# A nanobody against a BolA/IbaG family protein

The starting design was a 122-residue nanobody (VHH) set against a largely helical surface of a BolA/IbaG family iron-sulfur metabolism protein from Gammaproteobacteria. All structures and binding changes were computed, not measured in the laboratory.

Target: MDLAQLEAEMRSVLDAETVELQQDGNRLTVRVIAACFVGLNRVKRQQKVYAFLNDFIADGTLHAVSIKALAPEESI

Starting nanobody: QVQLVESGGGLVQAGGSLRLSCAASGSTVSTYDMGWYRQAPGKQRELVAVITTSGYPLYADSVEGRSTISSDNAKNTVYLQLSSLKPEDTAVYYCNADKFSARLGGTIYEYWGQGTQVTVSS

Predicted complex (target, then binder):
């Protein structure tokens, strides 16, 4: 799994102002700030992020994922 | 062309449990983000749970800790187990098959079942 490529793809597709990825073995922490999350509940936001990760979860590269998906007005 | 048929609804006492089933035909459930939604009278339809194409479950806050979404690919069926039921869980529950694209950032197309009624009495 190429973190730099994944970050660039997420940033481009989500038009995100922030994408932060941290991998520790088979665990991934994701922090994304994007306008596309405005008006979405937590599950819908997570669904958008998981869409980039499903193949890595399916092939066993990722075992656990932690997601913080924020609208711009929600970030500190 | 996907057909979705929900079952397992009914009247249940508060604190009880139910398992809802969504039998799919016309396509394989594993190729969709499969979801359960619910709609109470006078309210908007809300997402309850999704199981992604990788088999990863996602839960709305209102049911987290007391629900389990799962799939049985051999039966082409998705389940929602609800426990510790409350009167607030009373709603029509709908199964959804969502062809979701990361590249396009959303749903390409989706299919809905007809719904199954869950009524929780105190």
């Amino acid at each position: 799994m190429d973190l730099a490529q994944l970050e660039a793809e997420m940033r481009s597709v989500l038009d995100a102002e922030t994408v932060e990825l941290q991998q520790d073995g088979n665990r991934l922490t994701v922090r994304v700030i994007a306008a596309c999350f405005v008006g979405l509940n937590r599950v819908k936001r997570q669904q958008k992020v998981y869409a980039f990760l499903n193949d890595f979860i399916a092939d066993g590269t990722l075992h656990a994922v932690s997601i913080k998906a924020l609208a711009p007005e929600e970030s500190i | 062309q996907v057909q979705l048929v929900e079952s397992g609804g009914g009247l249940v006492q508060a604190g009880g449990s139910l398992r809802l089933s969504c039998a799919a035909s016309g396509s394989t459930v594993s190729t969709y983000d499969m979801g359960w939604y619910r709609q109470a009278p006078g309210k908007q339809r809300e997402l309850v749970a999704v199981i992604t194409t990788s088999g990863y479950p996602l839960y709305a806050d209102s049911v987290e800790g007391r629900s389990t979404i799962s799939s049985d690919n051999a039966k082409n069926t998705v389940y929602l187990q609800l426990s510790s039921l409350k009167p607030e869980d009373t709603a029509v529950y709908y199964c959804n098959a969502d062809k979701f694209s990361a590249r396009l950032g959303g749903t390409i197309y989706e299919y809905w079942g007809q719904g199954t009624q869950v009524t929780v009495s105190s």

Numbering is sequential along each chain, not by an antibody scheme. The binder's framework engaged one end of the site: D61 and E64 formed salt bridges with target R42, Y37 hydrogen-bonded to target K44, and L47 lay against target V43 and K44.

In CDR2, T52, T53 and S54 hydrogen-bonded to target N54, Y56 and L58 covered target Y50, and the Y59 backbone bonded to target R42. D33 of CDR1 and D98 of CDR3 hydrogen-bonded to target Q47, while F100 and A102 extended CDR3 over target A51 and F52. Each design was made from the best so far, called the template.

## Y56K+L58F

Applied to the template, Y56K+L58F was predicted to disfavor binding strongly. Both CDR2 residues had rested on target Y50, and the tyrosine had also hydrogen-bonded to it. The mutant could not be placed reliably; removing a ring at one position and adding one at the other may have spoiled the fit.

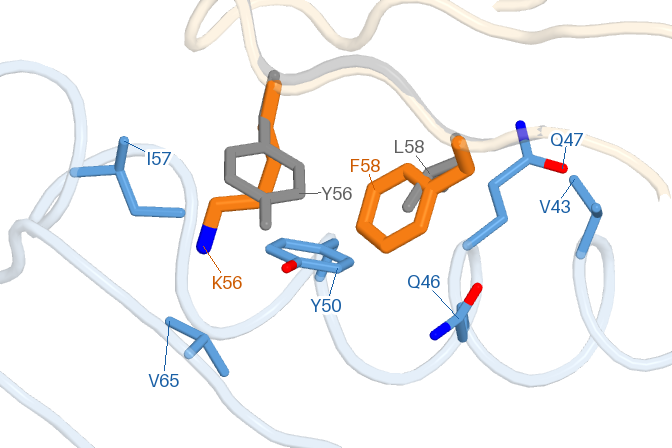
Y56K+L58F laid onto the template's pose near target Q46, Q47 and Y50, with old side chains gray, new ones orange and target residues blue. Throughout, dashed lines are the polar contacts of just the one model drawn; only those that persist from model to model count as bonds in the text.

## T53Q+F100E

T53Q+F100E, in CDR2 and CDR3, weakened predicted binding. Binder T53 had bonded to target N54, and F100 had covered target Q47, K48 and A51. No dependable pose emerged, but a carboxylate would plausibly be a poor substitute for a ring beside alanine's methyl group.

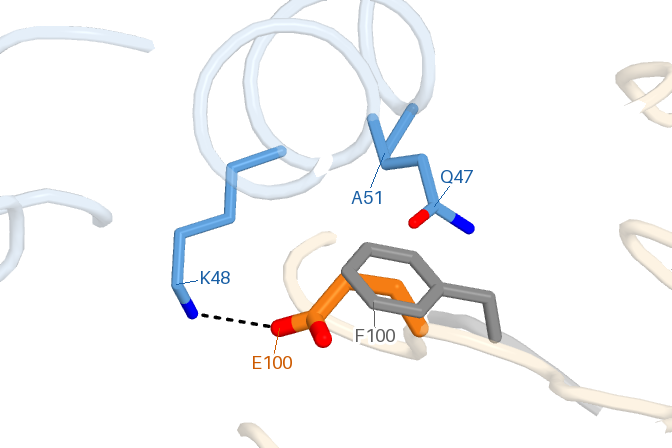
F100E beside target Q47, K48 and A51.

## D33V+A102S+G106P

In brief, the forecast for D33V+A102S+G106P was much worse. Valine could not keep the hydrogen bond to target Q47, serine brought polarity toward target A51 and F52, and proline restricted a CDR3 position that had grazed target K48. With the pose uncertain, any of these might have mattered.

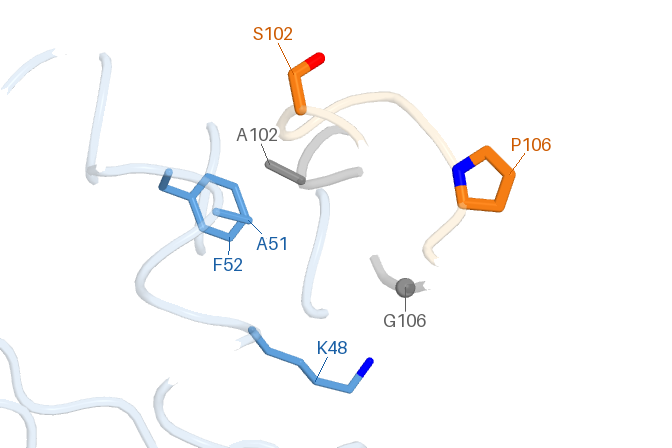
A102S+G106P near target K48, A51 and F52.

## S54N+D98E

Against the template, S54N+D98E was predicted to give a poorer binder. The original serine and aspartate had hydrogen-bonded to target N54 and Q47, respectively. Longer polar replacements may have upset that geometry, although their contacts could not be established.

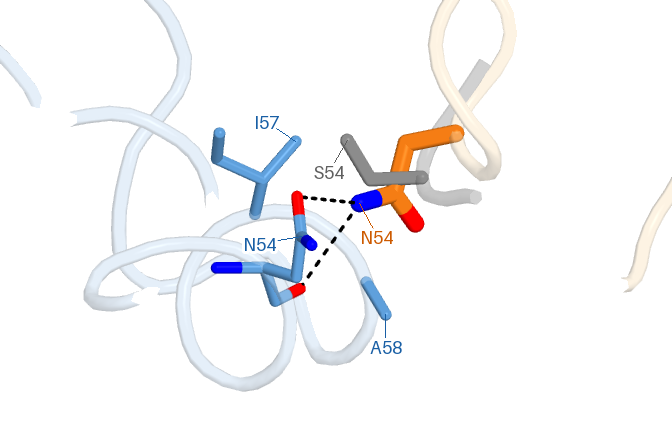
Binder S54N beside target N54, I57 and A58.

## S54V+D98W+S101P

Applied to the template, S54V+D98W+S101P strongly favored modelled binding. In CDR2, V54 gave up serine's hydrogen bond and nestled against target N54, I57 and A58. In CDR3, W98 traded a hydrogen bond to target Q47 for packing across K44, Q47 and K48, whose methylene groups offer a ring nonpolar surface. Position 101 made no lasting contact before or after.

Binder V50 also gained packing, while T52 lost its hydrogen bond and E64 its salt bridge. Burial of nonpolar surface probably outweighed those losses, though no single mutation could be credited. This design became the template.

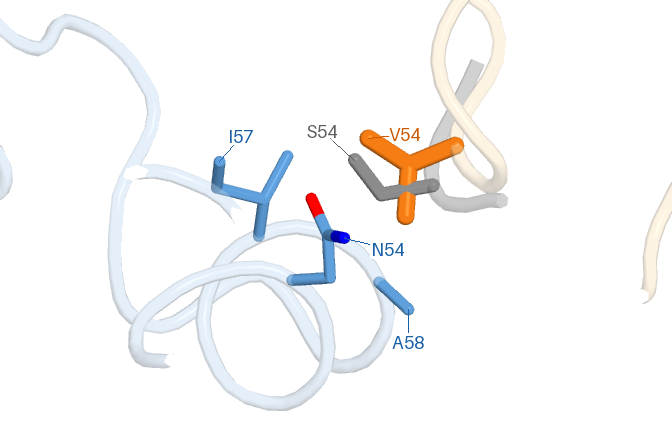
S54V beside target N54, I57 and A58.

## V54S+W98D+P101D

The loop mutations V54S+W98D+P101D greatly weakened computed binding. Binder S54 and D98 recovered their hydrogen bonds, and D98 added a salt bridge to target K44, while D101 had no steady partner. The tryptophan's packing disappeared, however, and binder F100 left target L14 and F52. The polar bonds apparently could not compensate.

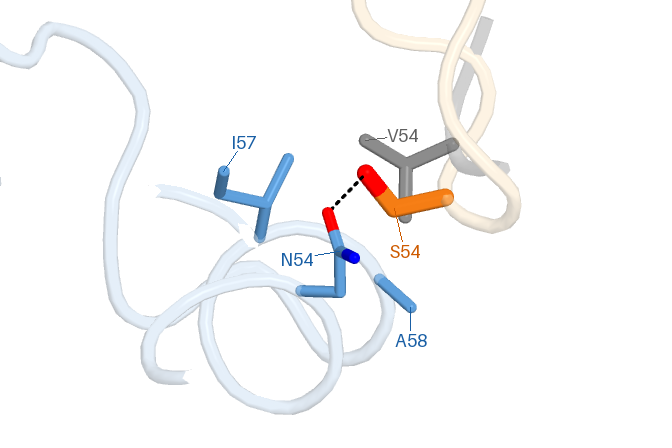
V54S near target N54, I57 and A58.

## T31D+R103K

In a word, the prediction for T31D+R103K was worse. CDR1 position 31 had no steady contact in either form, and lysine at CDR3 position 103 merely brushed target V13, as arginine had. The contacts did not explain the decline.

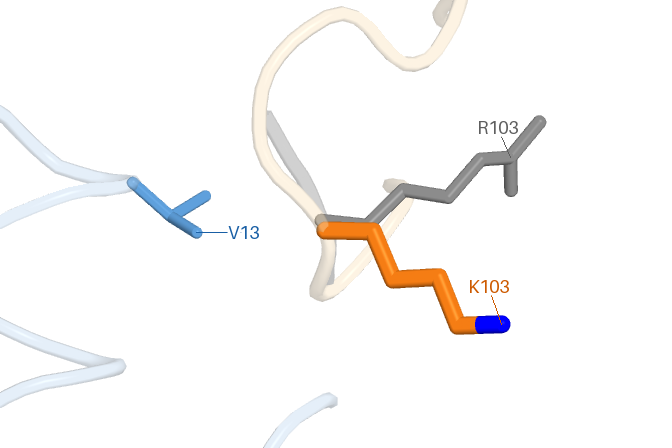
R103K near target V13.

## D33N+Y59E+W98E

Against the template, D33N+Y59E+W98E was expected to make a far poorer binder. Binder D33 had bonded to target Q47, the Y59 backbone to target R42, and W98 had spanned target K44, Q47 and K48. Losing the large ring was a plausible cause, but it was not isolated and the pose was unresolved.

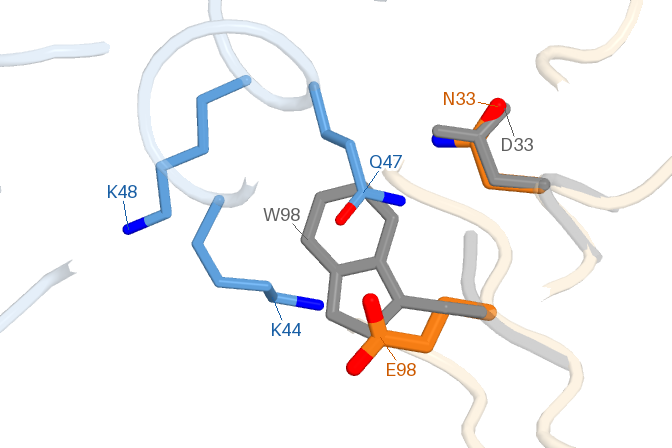
D33N+W98E laid onto the template's pose beside target K44, Q47 and K48.

## Y56F+A102G

Applied to the template, Y56F+A102G disfavored predicted binding. Binder F56 still lay on target Y50, but G102 only skimmed target A51 and F52, where alanine had packed. Binder R103 gained a salt bridge to target E9, while L104 lost target V13. The missing methyl group may have mattered, though the tyrosine hydroxyl was removed with it.

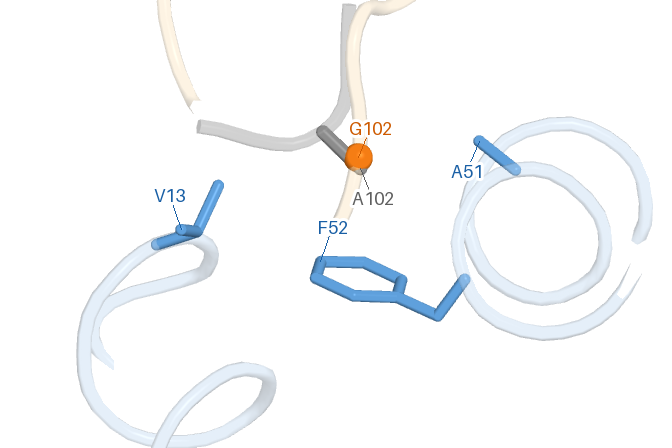
A102G near target V13, A51 and F52.

## T52L+F100L

The paired leucine mutations T52L+F100L strengthened modelled binding. In CDR2, threonine had only grazed target N54, whereas L52 settled on target Y50. In CDR3, L100 kept target A51 and F52, exchanging L14 and K48 for V13. Both leucines plausibly suited these nonpolar surfaces.

Elsewhere, the binder's L47 backbone bonded to target N41 and E64 regained target R42, although T53 lost its hydrogen bond. Both mutations were carried forward.

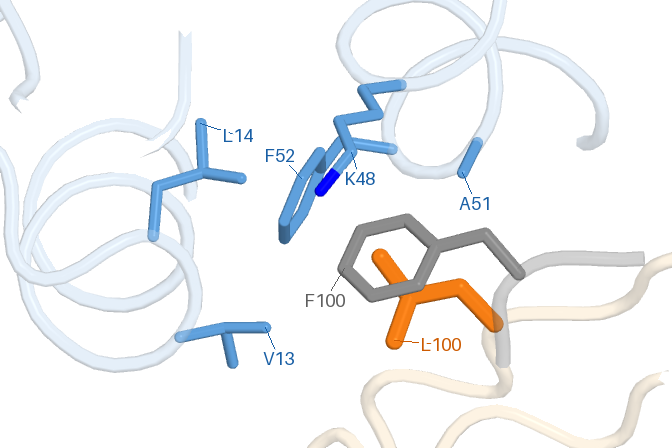
F100L among target V13, L14, K48, A51 and F52.

## Y56I+P57K

In a word, the computed verdict on Y56I+P57K was better. Binder I56 retained tyrosine's packing on target Y50 and also reached target I57, suggesting that a branched aliphatic chain fitted well there. Binder position 57 still lacked steady contact, but replacing proline could have relaxed CDR2, where T53 regained its bond to target N54. This design became the template.

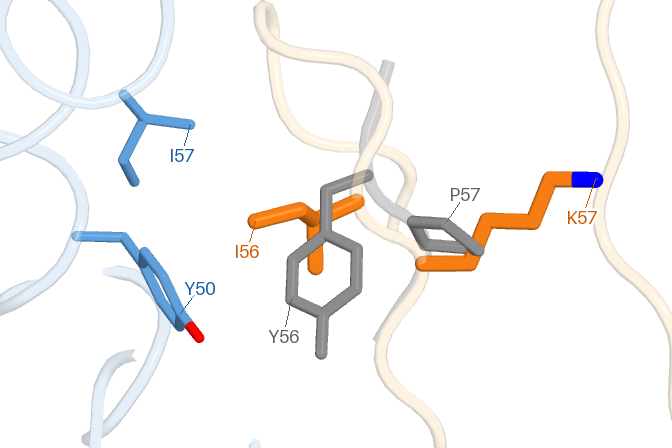
Y56I+P57K near target Y50 and I57.

## L52Q+W98S+L100R

Against the template, L52Q+W98S+L100R was predicted to leave a much poorer binder. The outgoing residues had together covered target V13, Q47, K48, Y50, A51 and F52. No reliable complex was obtained, consistent with polar and charged groups disrupting a hydrophobic core.

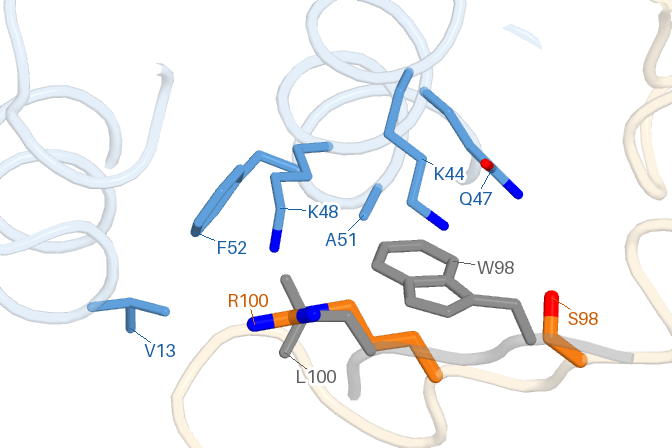
W98S+L100R near target V13, Q47, K48, A51 and F52.

## L100F+R103K

The CDR3 mutations L100F+R103K weakened predicted binding. Phenylalanine kept leucine's partners and added target L14 and K48, while position 103 shifted its glancing contact from target E9 to V13. Yet binder L47 lost its bond to target N41 and its packing on K44. The larger ring may have displaced the framework, although R103K had also appeared in an earlier decline.

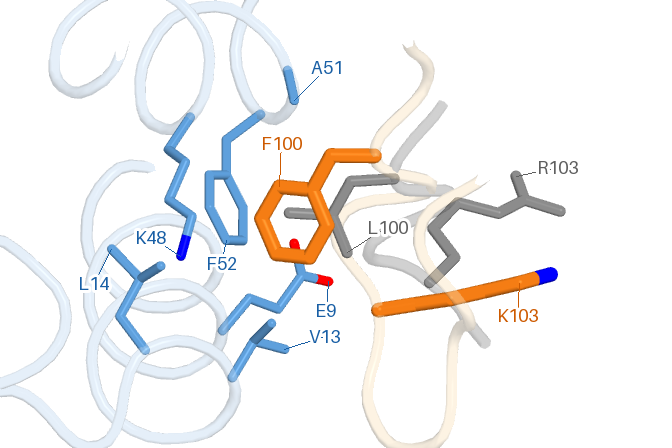
L100F+R103K near target E9, V13, L14, K48 and F52.

## L52G+Y59L

In short, L52G+Y59L was modelled as far worse. Glycine removed the side chain lying on target Q47 and Y50. Binder Y59 had bonded to target R42 through its backbone, which leucine could in principle preserve. That cast suspicion on the glycine, but no trustworthy pose was available to check.

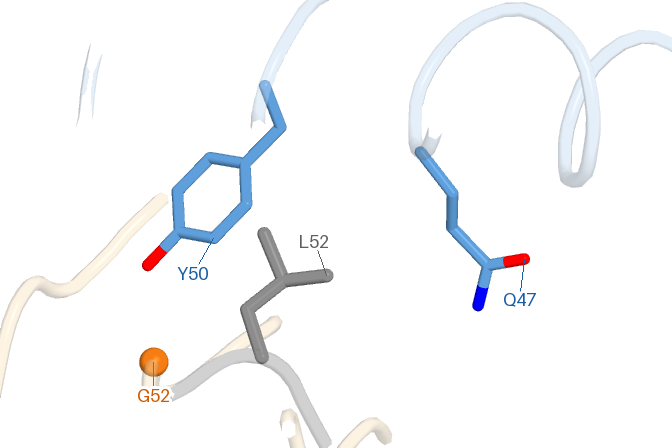
L52G beside target Q47 and Y50.

## D33N+Y59F

Against the template, D33N+Y59F gave a far poorer predicted binder. Binder D33 had both bonded to and packed against target Q47, and neutral asparagine may accept that bond less well. Y59F removed only a hydroxyl uninvolved in the backbone bond. The new pose was uncertain, and the old contacts did not fully explain so large a drop.

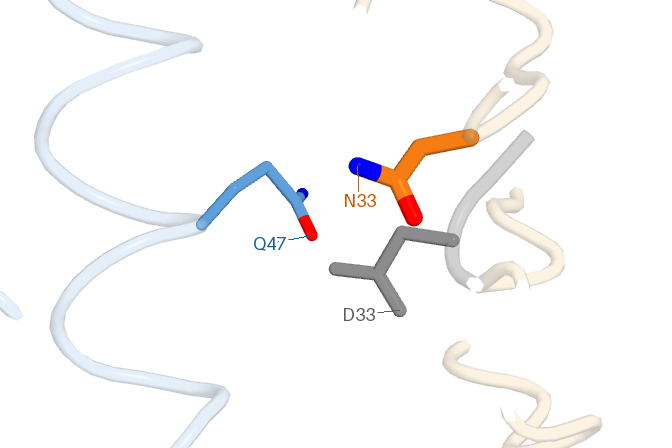
D33N beside target Q47.

## V54A+W98E+L100Y

Applied to the template, V54A+W98E+L100Y sharply disfavored computed binding. Binder A54 kept valine's partners, and E98 formed a salt bridge to target K44 and a hydrogen bond to Q47. However, the tryptophan's packing was gone, and Y100 lay on target Q47 instead of V13, A51 and F52. Uncovering that patch was probably costly.

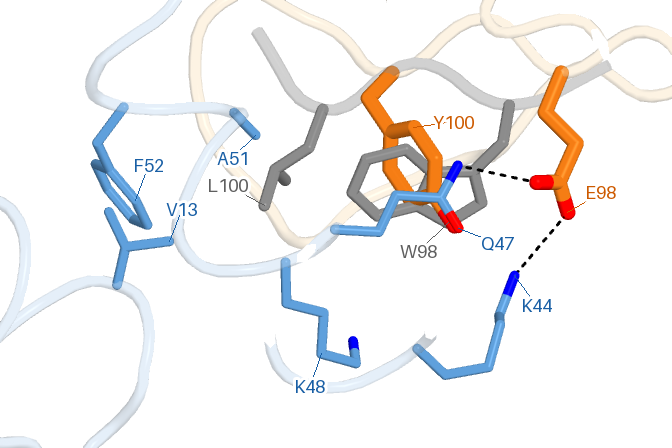
W98E+L100Y near target V13, K44, Q47, A51 and F52.

## V54N+I56Y+W98E

V54N+I56Y+W98E, spanning CDR2 and CDR3, greatly weakened modelled binding. Asparagine kept valine's contacts, while tyrosine bonded to target Y50 but lost target I57. Glutamate again paired with target K44 and Q47, and binder L100 slipped off target V13 and F52. Charge pairing once more seemed a poor exchange for packing.

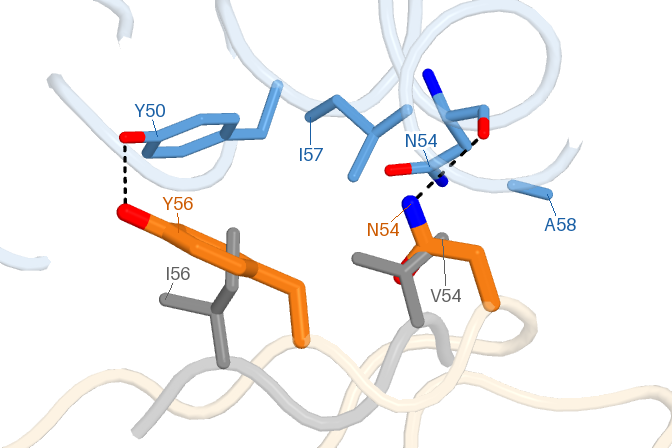
Binder V54N+I56Y beside target Y50, N54, I57 and A58.

## L52M+I56M+L58F

Put briefly, the prediction for L52M+I56M+L58F was much worse. Binder M52 kept leucine's partners, but M56 lost target I57, and F58 moved from target Y50 toward V43. The backbone bonds from binder L47 and Y59 disappeared, although E110 gained a salt bridge to target K44. The reshaped CDR2 surface may have pried that edge loose.

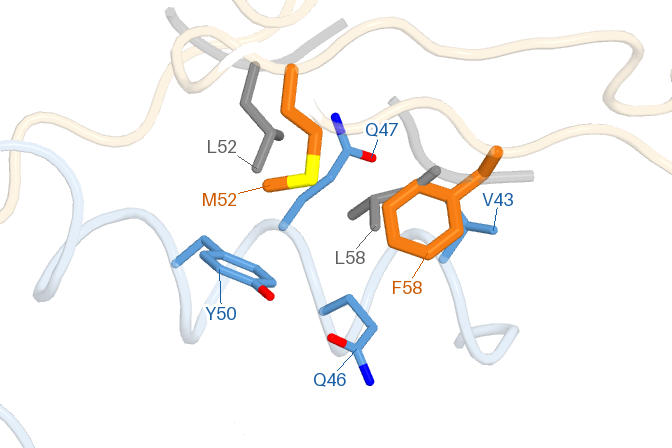
L52M+L58F beside target V43, Q46, Q47 and Y50.

## The resulting design

The best design carried T52L+S54V+Y56I+P57K+D98W+F100L+S101P. It was predicted to bind far better than the start, with a confidently modelled interface.

Final nanobody: QVQLVESGGGLVQAGGSLRLSCAASGSTVSTYDMGWYRQAPGKQRELVAVILTVGIKLYADSVEGRSTISSDNAKNTVYLQLSSLKPEDTAVYYCNAWKLPARLGGTIYEYWGQGTQVTVSS

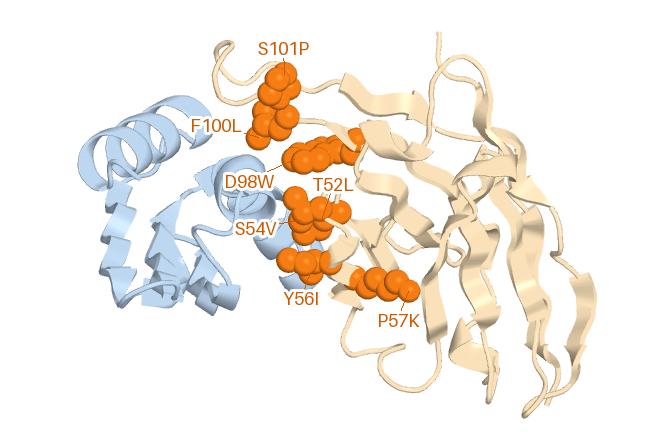
The final complex, with the target pale blue, the binder pale orange and side chains differing from the start as orange spheres.

## What this target wants

The predictions favored well-fitted nonpolar side chains along the target's helical face. In the binder's CDR3, this meant a broad ring, W98, across target Q47, K48 and A51, with L100 and the small A102 beside target F52. In CDR2, it meant branched aliphatic residues, L52, V54, I56 and L58, around target Y50 and I57. Because mutations came in groups, these individual preferences remain inferences.

The favored interface also kept polar anchors: binder D33 to target Q47, Y37 to target K44, T53 to target N54, and acidic D61 and E64 to target R42. The binder's L47 and Y59 backbones held target N41 and R42.

The predictions disfavored designs with acidic or small polar residues at binder position 98, charge at 100, glycine at 52 or 102, or a replacement for D33. Hydrophobic bulk alone was not enough, since designs that put aromatic rings in place of leucine at 58 or 100 were also predicted to bind less well.